# Shaping a nanobody against a bacterial TNT domain

A tryptophan, flanked by proline and phenylalanine, sits in a surface loop of the target, a bacterial TNT domain-containing protein. The binder is a nanobody, numbered sequentially along its chain rather than by an antibody scheme. All structures are computer models, and binding effects are predicted from them, not measured.

Target sequence: MKLPVGTLVDRYGYPGGTFVSPVGTPYPMRALPPGSNQKPYTIYKVLKPIDNVAASKIMPWFGEIGLGIQYELPKSVKSYIEAEHLEEVKIGNVKN

Starting nanobody: QVQLVESGGGLVQAGGSLRLSCAASGITFSLAGMAWYRQDPGKQRALVARIDDKGITNYDDSVKGRFTISRDNAKNTVHLQMNSLKPEDTAVYYCNALDYDDIDQYWGQGTQVTVSS

This is the structural model for those sequences.
Amino acid sequence: MKLPVGTLVDRYGYPGGTFVSPVGTPYPMRALPPGSNQKPYTIYKVLKPIDNVAASKIMPWFGEIGLGIQYELPKSVKSYIEAEHLEEVKIGNVKN
Amino acid sequence: QVQLVESGGGLVQAGGSLRLSCAASGITFSLAGMAWYRQDPGKQRALVARIDDKGITNYDDSVKGRFTISRDNAKNTVHLQMNSLKPEDTAVYYCNALDYDDIDQYWGQGTQVTVSS
Repeated sequence: MKLPVGTLVDRYGYPGGTFVSPVGTPYPMRALPPGSNQKPYTIYKVLKPIDNVAASKIMPWFGEIGLGIQYELPKSVKSYIEAEHLEEVKIGNVKN
Repeated sequence: QVQLVESGGGLVQAGGSLRLSCAASGITFSLAGMAWYRQDPGKQRALVARIDDKGITNYDDSVKGRFTISRDNAKNTVHLQMNSLKPEDTAVYYCNALDYDDIDQYWGQGTQVTVSS
């Protein structure tokens, strides 16, 4: 699929990763390892369309319900920032 | 550097069994989530089975009762025991890891499983 311009996504973790979710996805729906919400939380905005994104429903894992959406990017978030396809949205250290 | 190396794929007759193995390095294996996916040509990878850091498993409905995922934290390996194989199980099978340290997922190169009727 394609992520269109203006799409907001977020991630717990670091820009070297390739997985993001729709902004505001509730934490239990991400089915991440315990303590993942102690890692950096960052929101990104799509500035140029990102093609070949794999979208899937997150299955239950780590005792969490899942059922959120994950996007696997063809390249890292850092690569897309450098190519000006993504920009970090600086709204303070707000997280859920 | 993270590496996931699958093995154990091949050609088998319907009703047969295969055991897939995945050797992991470069991750904190005991805290990682491990999974097997499979992919038909021209489609997205689909989850087959997953196992969390505590050994709790989940399976796609199409494989329940036939496939068993397991992990060996001492050897940094995850396995998929595939019994009662059907032609529709034919696919490339990928090992997947969600590493706790960087909260990212990694993929192996895949191993072909072909089930003949």

Initially, the binder's CDR2 loop meets target residues M59 to F62, including that tryptophan, W61. CDR3 spreads across target R11, T18, F19, P33, K39 and their neighbours. Each variant is compared with the template, the best design so far.

## 1. R to Y at position 50

Q: What does tyrosine do in place of this CDR2 arginine?

A: It is predicted to impair binding. R50 hydrogen-bonds to the backbone of target M59 and P60 and rests against M59 and W61. The variant cannot be placed reliably, perhaps because a rigid ring cannot follow arginine's flexible path.

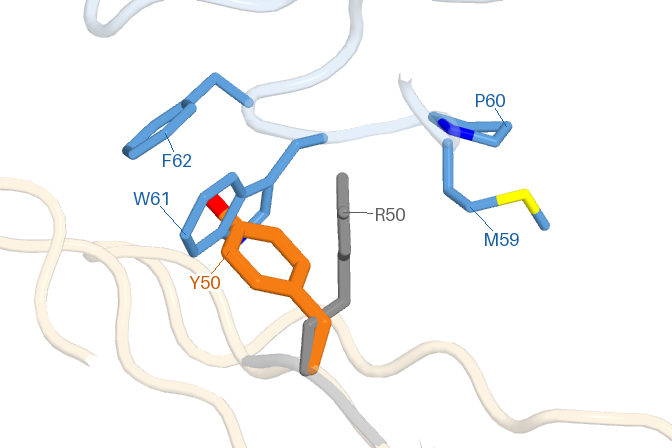
R to Y at position 50 is overlaid on the template's pose, with the old side chain gray, the new one orange and target M59, P60, W61 and F62 blue. These views use one predicted model apiece and draw its polar contacts as dashes; only those that persist from model to model count as bonds in the text.

## 2. R to N at position 50

Q: How does asparagine fare at the same site?

A: This mutation is predicted to improve binding greatly and enters the template. N50 keeps the bond to target P60's backbone and the contact with W61, but releases M59. Elsewhere, binder A35 meets target W61, framework Q44 bonds to target A55's backbone, and target F62 gains binder Y100 while losing D53. The shorter polar side chain may let the nanobody settle closer.

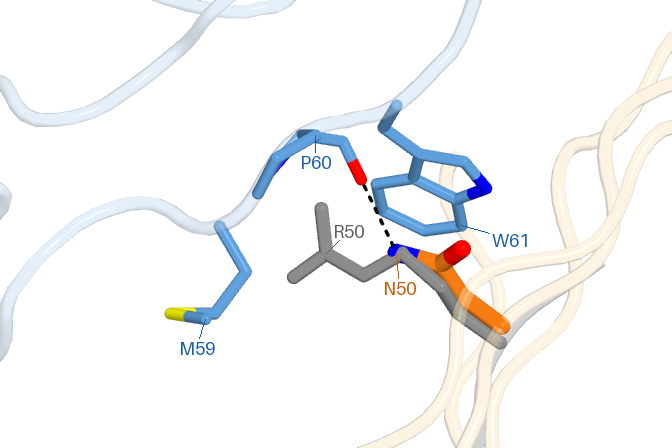
R to N at position 50 appears beside target M59, P60 and W61.

## 3. A to N at position 35

Q: What follows when this CDR1 alanine becomes asparagine?

A: The change is predicted to impair binding severely. A35 lies against target W61, whereas the variant has no dependable docking arrangement. A larger, polar amide probably fits poorly where a methyl group meets the ring.

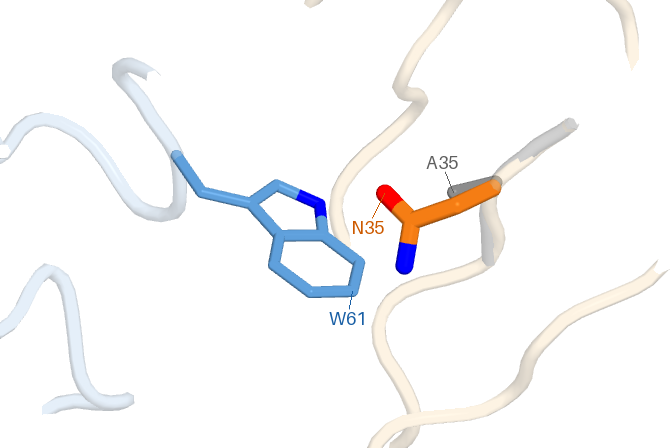
A to N at position 35 is laid onto the template's pose near target W61.

## 4. G to P at position 33

Q: How does proline compare with glycine in CDR1?

A: Proline is predicted to impair binding sharply. G33 only grazes target W61 and F62, and the variant's placement is uncertain. Proline adds bulk and restricts the backbone, either of which could disturb the loop.

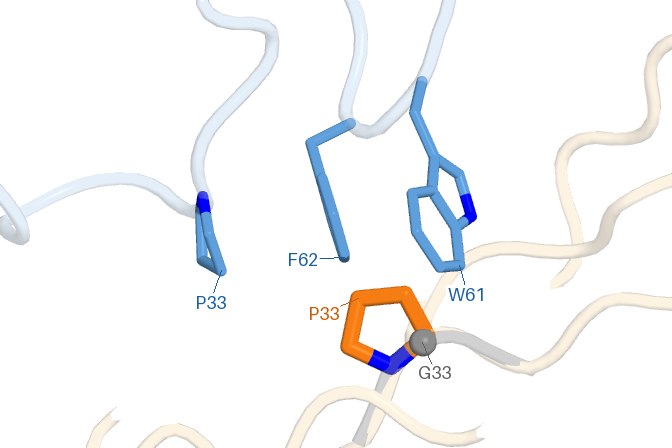
G to P at position 33 is superimposed on the template's pose with target P33, W61 and F62.

## 5. D to S at position 52

Q: What is the effect of serine at this CDR2 site?

A: It is predicted to impair binding strongly. D52 sits against target F62, but no trustworthy complex emerges with serine. The smaller side chain may offer too little contact or support the loop differently.

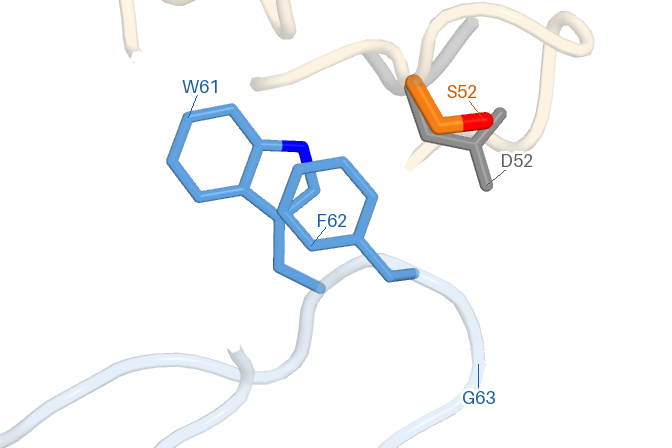
D to S at position 52 is shown with target W61, F62 and G63.

## 6. A to S at position 32

Q: What does adding a hydroxyl to this CDR1 residue do?

A: The addition is predicted to improve binding greatly, and S32 joins the template. A32 has no consistent target contact, and serine merely brushes target F62. Binder L98 and Y100 lose their packing against F62, and Y100 also loses it against target P33. These contacts do not explain the gain.

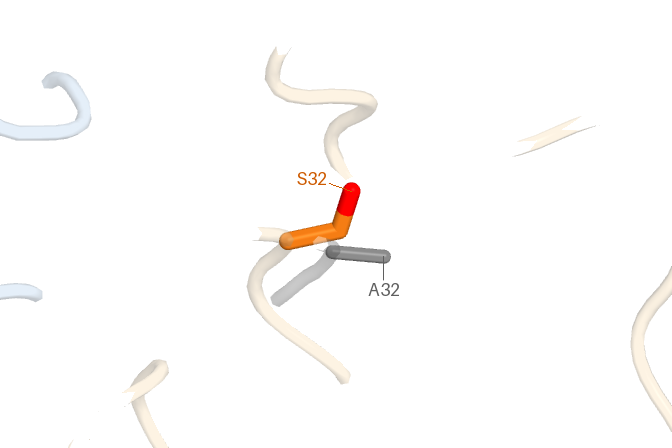
A to S at position 32 is shown with no target residue near enough to draw.

## 7. D to N at position 52

Q: What happens when aspartate gives way to its neutral amide?

A: The swap is predicted to impair binding severely. The template holds D52 against target F62, while the variant finds no reliable position. Since asparagine preserves size yet fares like serine, the carboxylate itself may matter, although the contacts reveal no charged target partner.

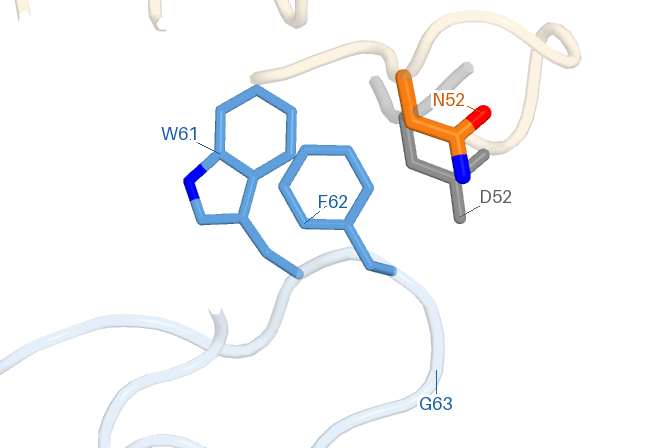
D to N at position 52 appears with target W61, F62 and G63.

## 8. Y to F at position 100

Q: How does removing this CDR3 hydroxyl affect the design?

A: Predicted binding is essentially unchanged, so Y100 stays. Tyrosine's backbone hydrogen-bonds to target K39, whereas phenylalanine instead leans on target P33. The hydroxyl appears dispensable.

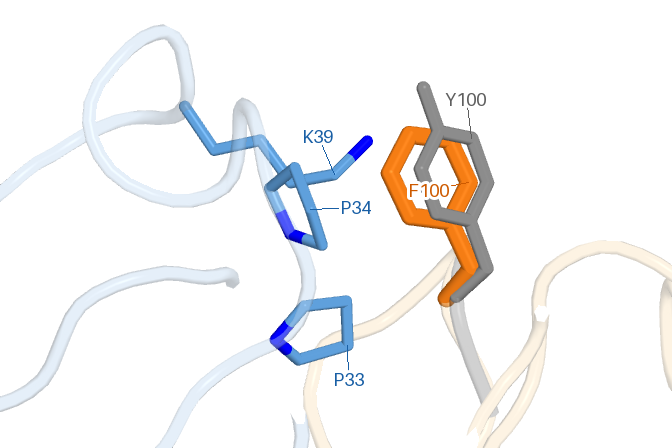
Y to F at position 100 is drawn beside target P33, P34 and K39.

## 9. D to N at position 104

Q: What comes of neutralizing this CDR3 aspartate?

A: The mutation is predicted to improve binding and is carried forward. Both residues lie against target G17 and bond to the backbone of T18. Asparagine gives up a salt bridge with target R11 but adds a hydrogen bond to T18 itself. An amide can donate as well as accept hydrogen bonds, which may suit threonine's hydroxyl.

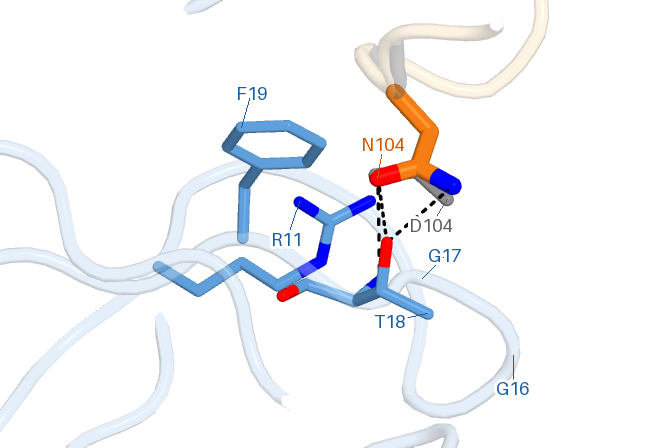
D to N at position 104 is shown among target R11, G17, T18 and F19.

## 10. Q to N at position 105

Q: What if the neighbouring amide is one carbon shorter?

A: Shortening it is predicted to impair binding greatly. Both residues contact target F19, but only glutamine hydrogen-bonds to target Q70. Binder D101 also loses its backbone bond to target K39. Asparagine probably lacks the reach for the strand carrying Q70.

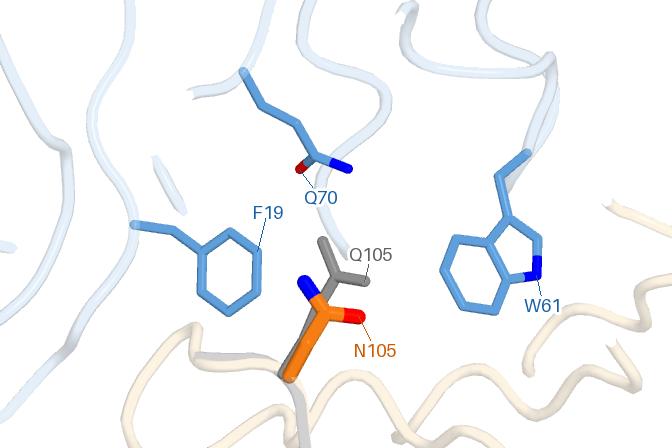
Q to N at position 105 appears with target F19, W61 and Q70.

## 11. N to W at position 104

Q: How does tryptophan behave at this CDR3 position?

A: It is predicted to impair binding heavily. N104 fits against target G17 and bonds to T18, while the variant yields no credible placement. The bulky indole probably crowds this stretch and cannot reproduce the amide's bonding.

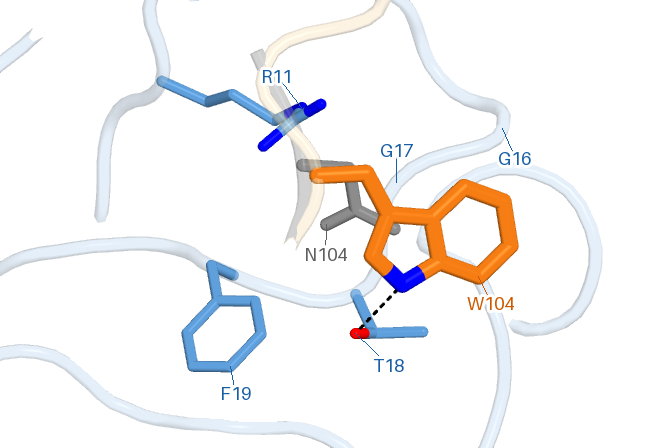
N to W at position 104 is drawn near target R11, G17, T18 and F19.

## 12. Y to H at position 100

Q: What does a smaller, more polar ring do here?

A: Histidine leaves predicted binding about level, and the template keeps tyrosine. Both only skim target P33, P34 and K39. Together with phenylalanine, this suggests that the type of ring matters little.

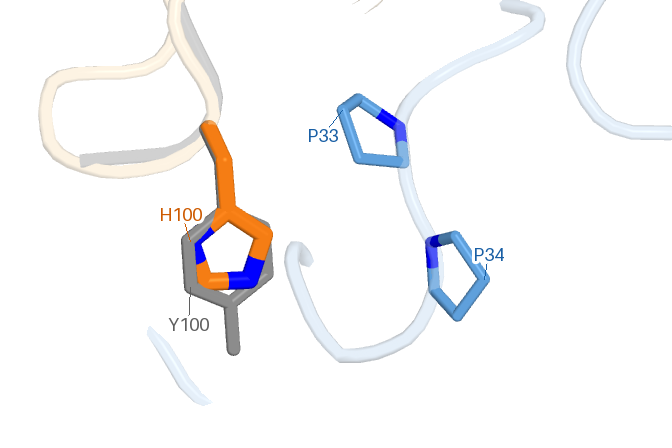
Y to H at position 100 is shown beside target P33 and P34.

## 13. D to Y at position 101

Q: What results from exchanging this CDR3 acid for an aromatic residue?

A: Binding is predicted to stay much the same, so D101 remains. Either residue bonds to target K39 through its own backbone, which may explain why such different side chains are tolerated.

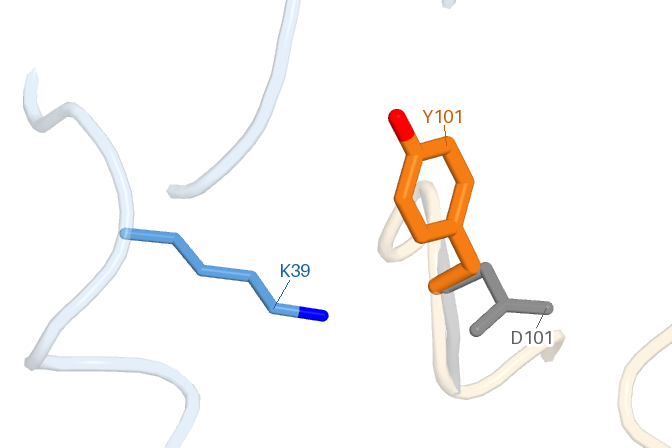
D to Y at position 101 appears next to target K39.

## 14. M to L at position 34

Q: How does branched leucine compare with this CDR1 methionine?

A: No appreciable change in binding is predicted, and M34 is retained. Each makes only glancing contact with target W61, so this hydrophobic exchange seems to matter little to the interface.

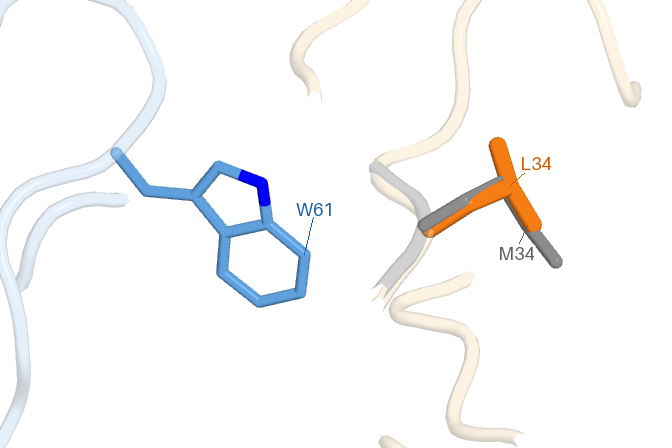
M to L at position 34 is drawn with target W61.

## 15. D to S at position 102

Q: What happens with serine at this point in CDR3?

A: Serine is predicted to impair binding, so D102 stays. The backbone bond to target R11 persists, and binder L98 and Y100 even regain contact with target F62. The contacts therefore leave the decline unexplained, though losing a negative charge near R11 could contribute.

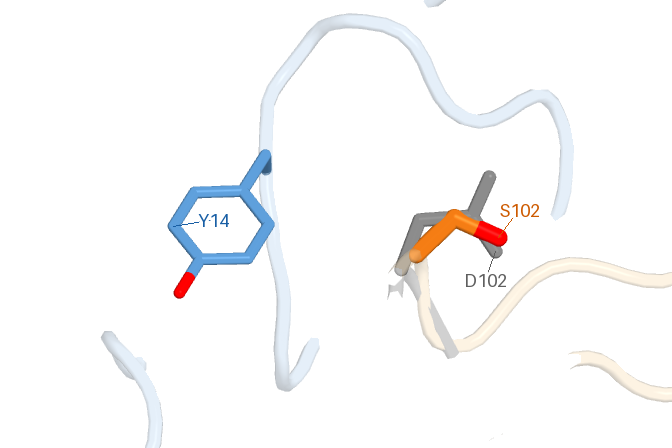
D to S at position 102 is shown near target Y14.

## 16. N to F at position 50

Q: What does phenylalanine do in place of this CDR2 amide?

A: The mutation is predicted to impair binding drastically. N50 bonds to target P60's backbone and touches W61, whereas the variant cannot be positioned with confidence. Phenylalanine's ring cannot donate that bond. Tyrosine also fares poorly while long, flexible arginine is accommodated, so rigid bulk is a likely problem too.

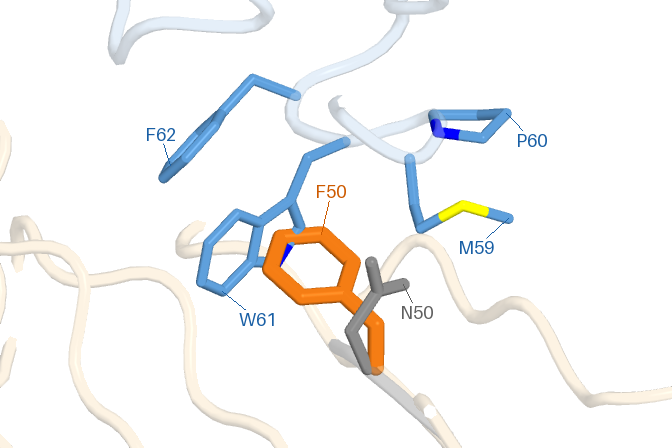
N to F at position 50 is overlaid on the template's pose beside target M59, P60, W61 and F62.

## What this target wants from a binder

The best design overall: QVQLVESGGGLVQAGGSLRLSCAASGITFSLSGMAWYRQDPGKQRALVANIDDKGITNYDDSVKGRFTISRDNAKNTVHLQMNSLKPEDTAVYYCNALDYDDINQYWGQGTQVTVSS

It carries A to S at position 32, R to N at position 50 and D to N at position 104. Together these are predicted to improve binding greatly over the start, and the interface is modelled with confidence.

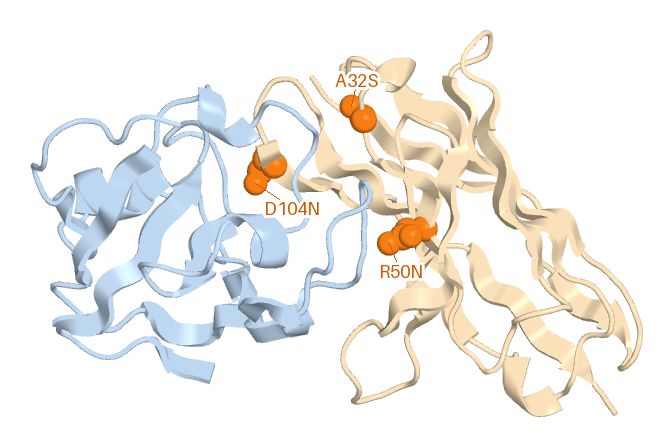
The whole final complex shows the target in pale blue, the binder in pale orange and the side chains that differ from the start as orange spheres.

Around the target's W61 loop, the predictions favor compact binder residues: alanine at 35 against the indole, asparagine at 50 bonding to P60's backbone, and aspartate at 52 against F62. They also favor glycine over proline at 33 and, for unclear reasons, serine at 32.

In CDR3, hydrophobic L98 lies against target P33 and W61, and I103 against target Y12, G13, L32, S36 and K39, though neither is varied. The predictions favor aspartate at 102, a small neutral amide at 104 for target T18, and glutamine's reach at 105 for target Q70. Binder framework residues Q44, L47 and W107 extend the interface to target A55, M59 and E72, respectively.

Binder positions 34, 100 and 101 tolerate the mutations tried. The predictions argue against aromatic rings at 50, tryptophan at 104, a larger polar residue at 35, removing the carboxylate at 52 or 102, and shortening the side chain at 105.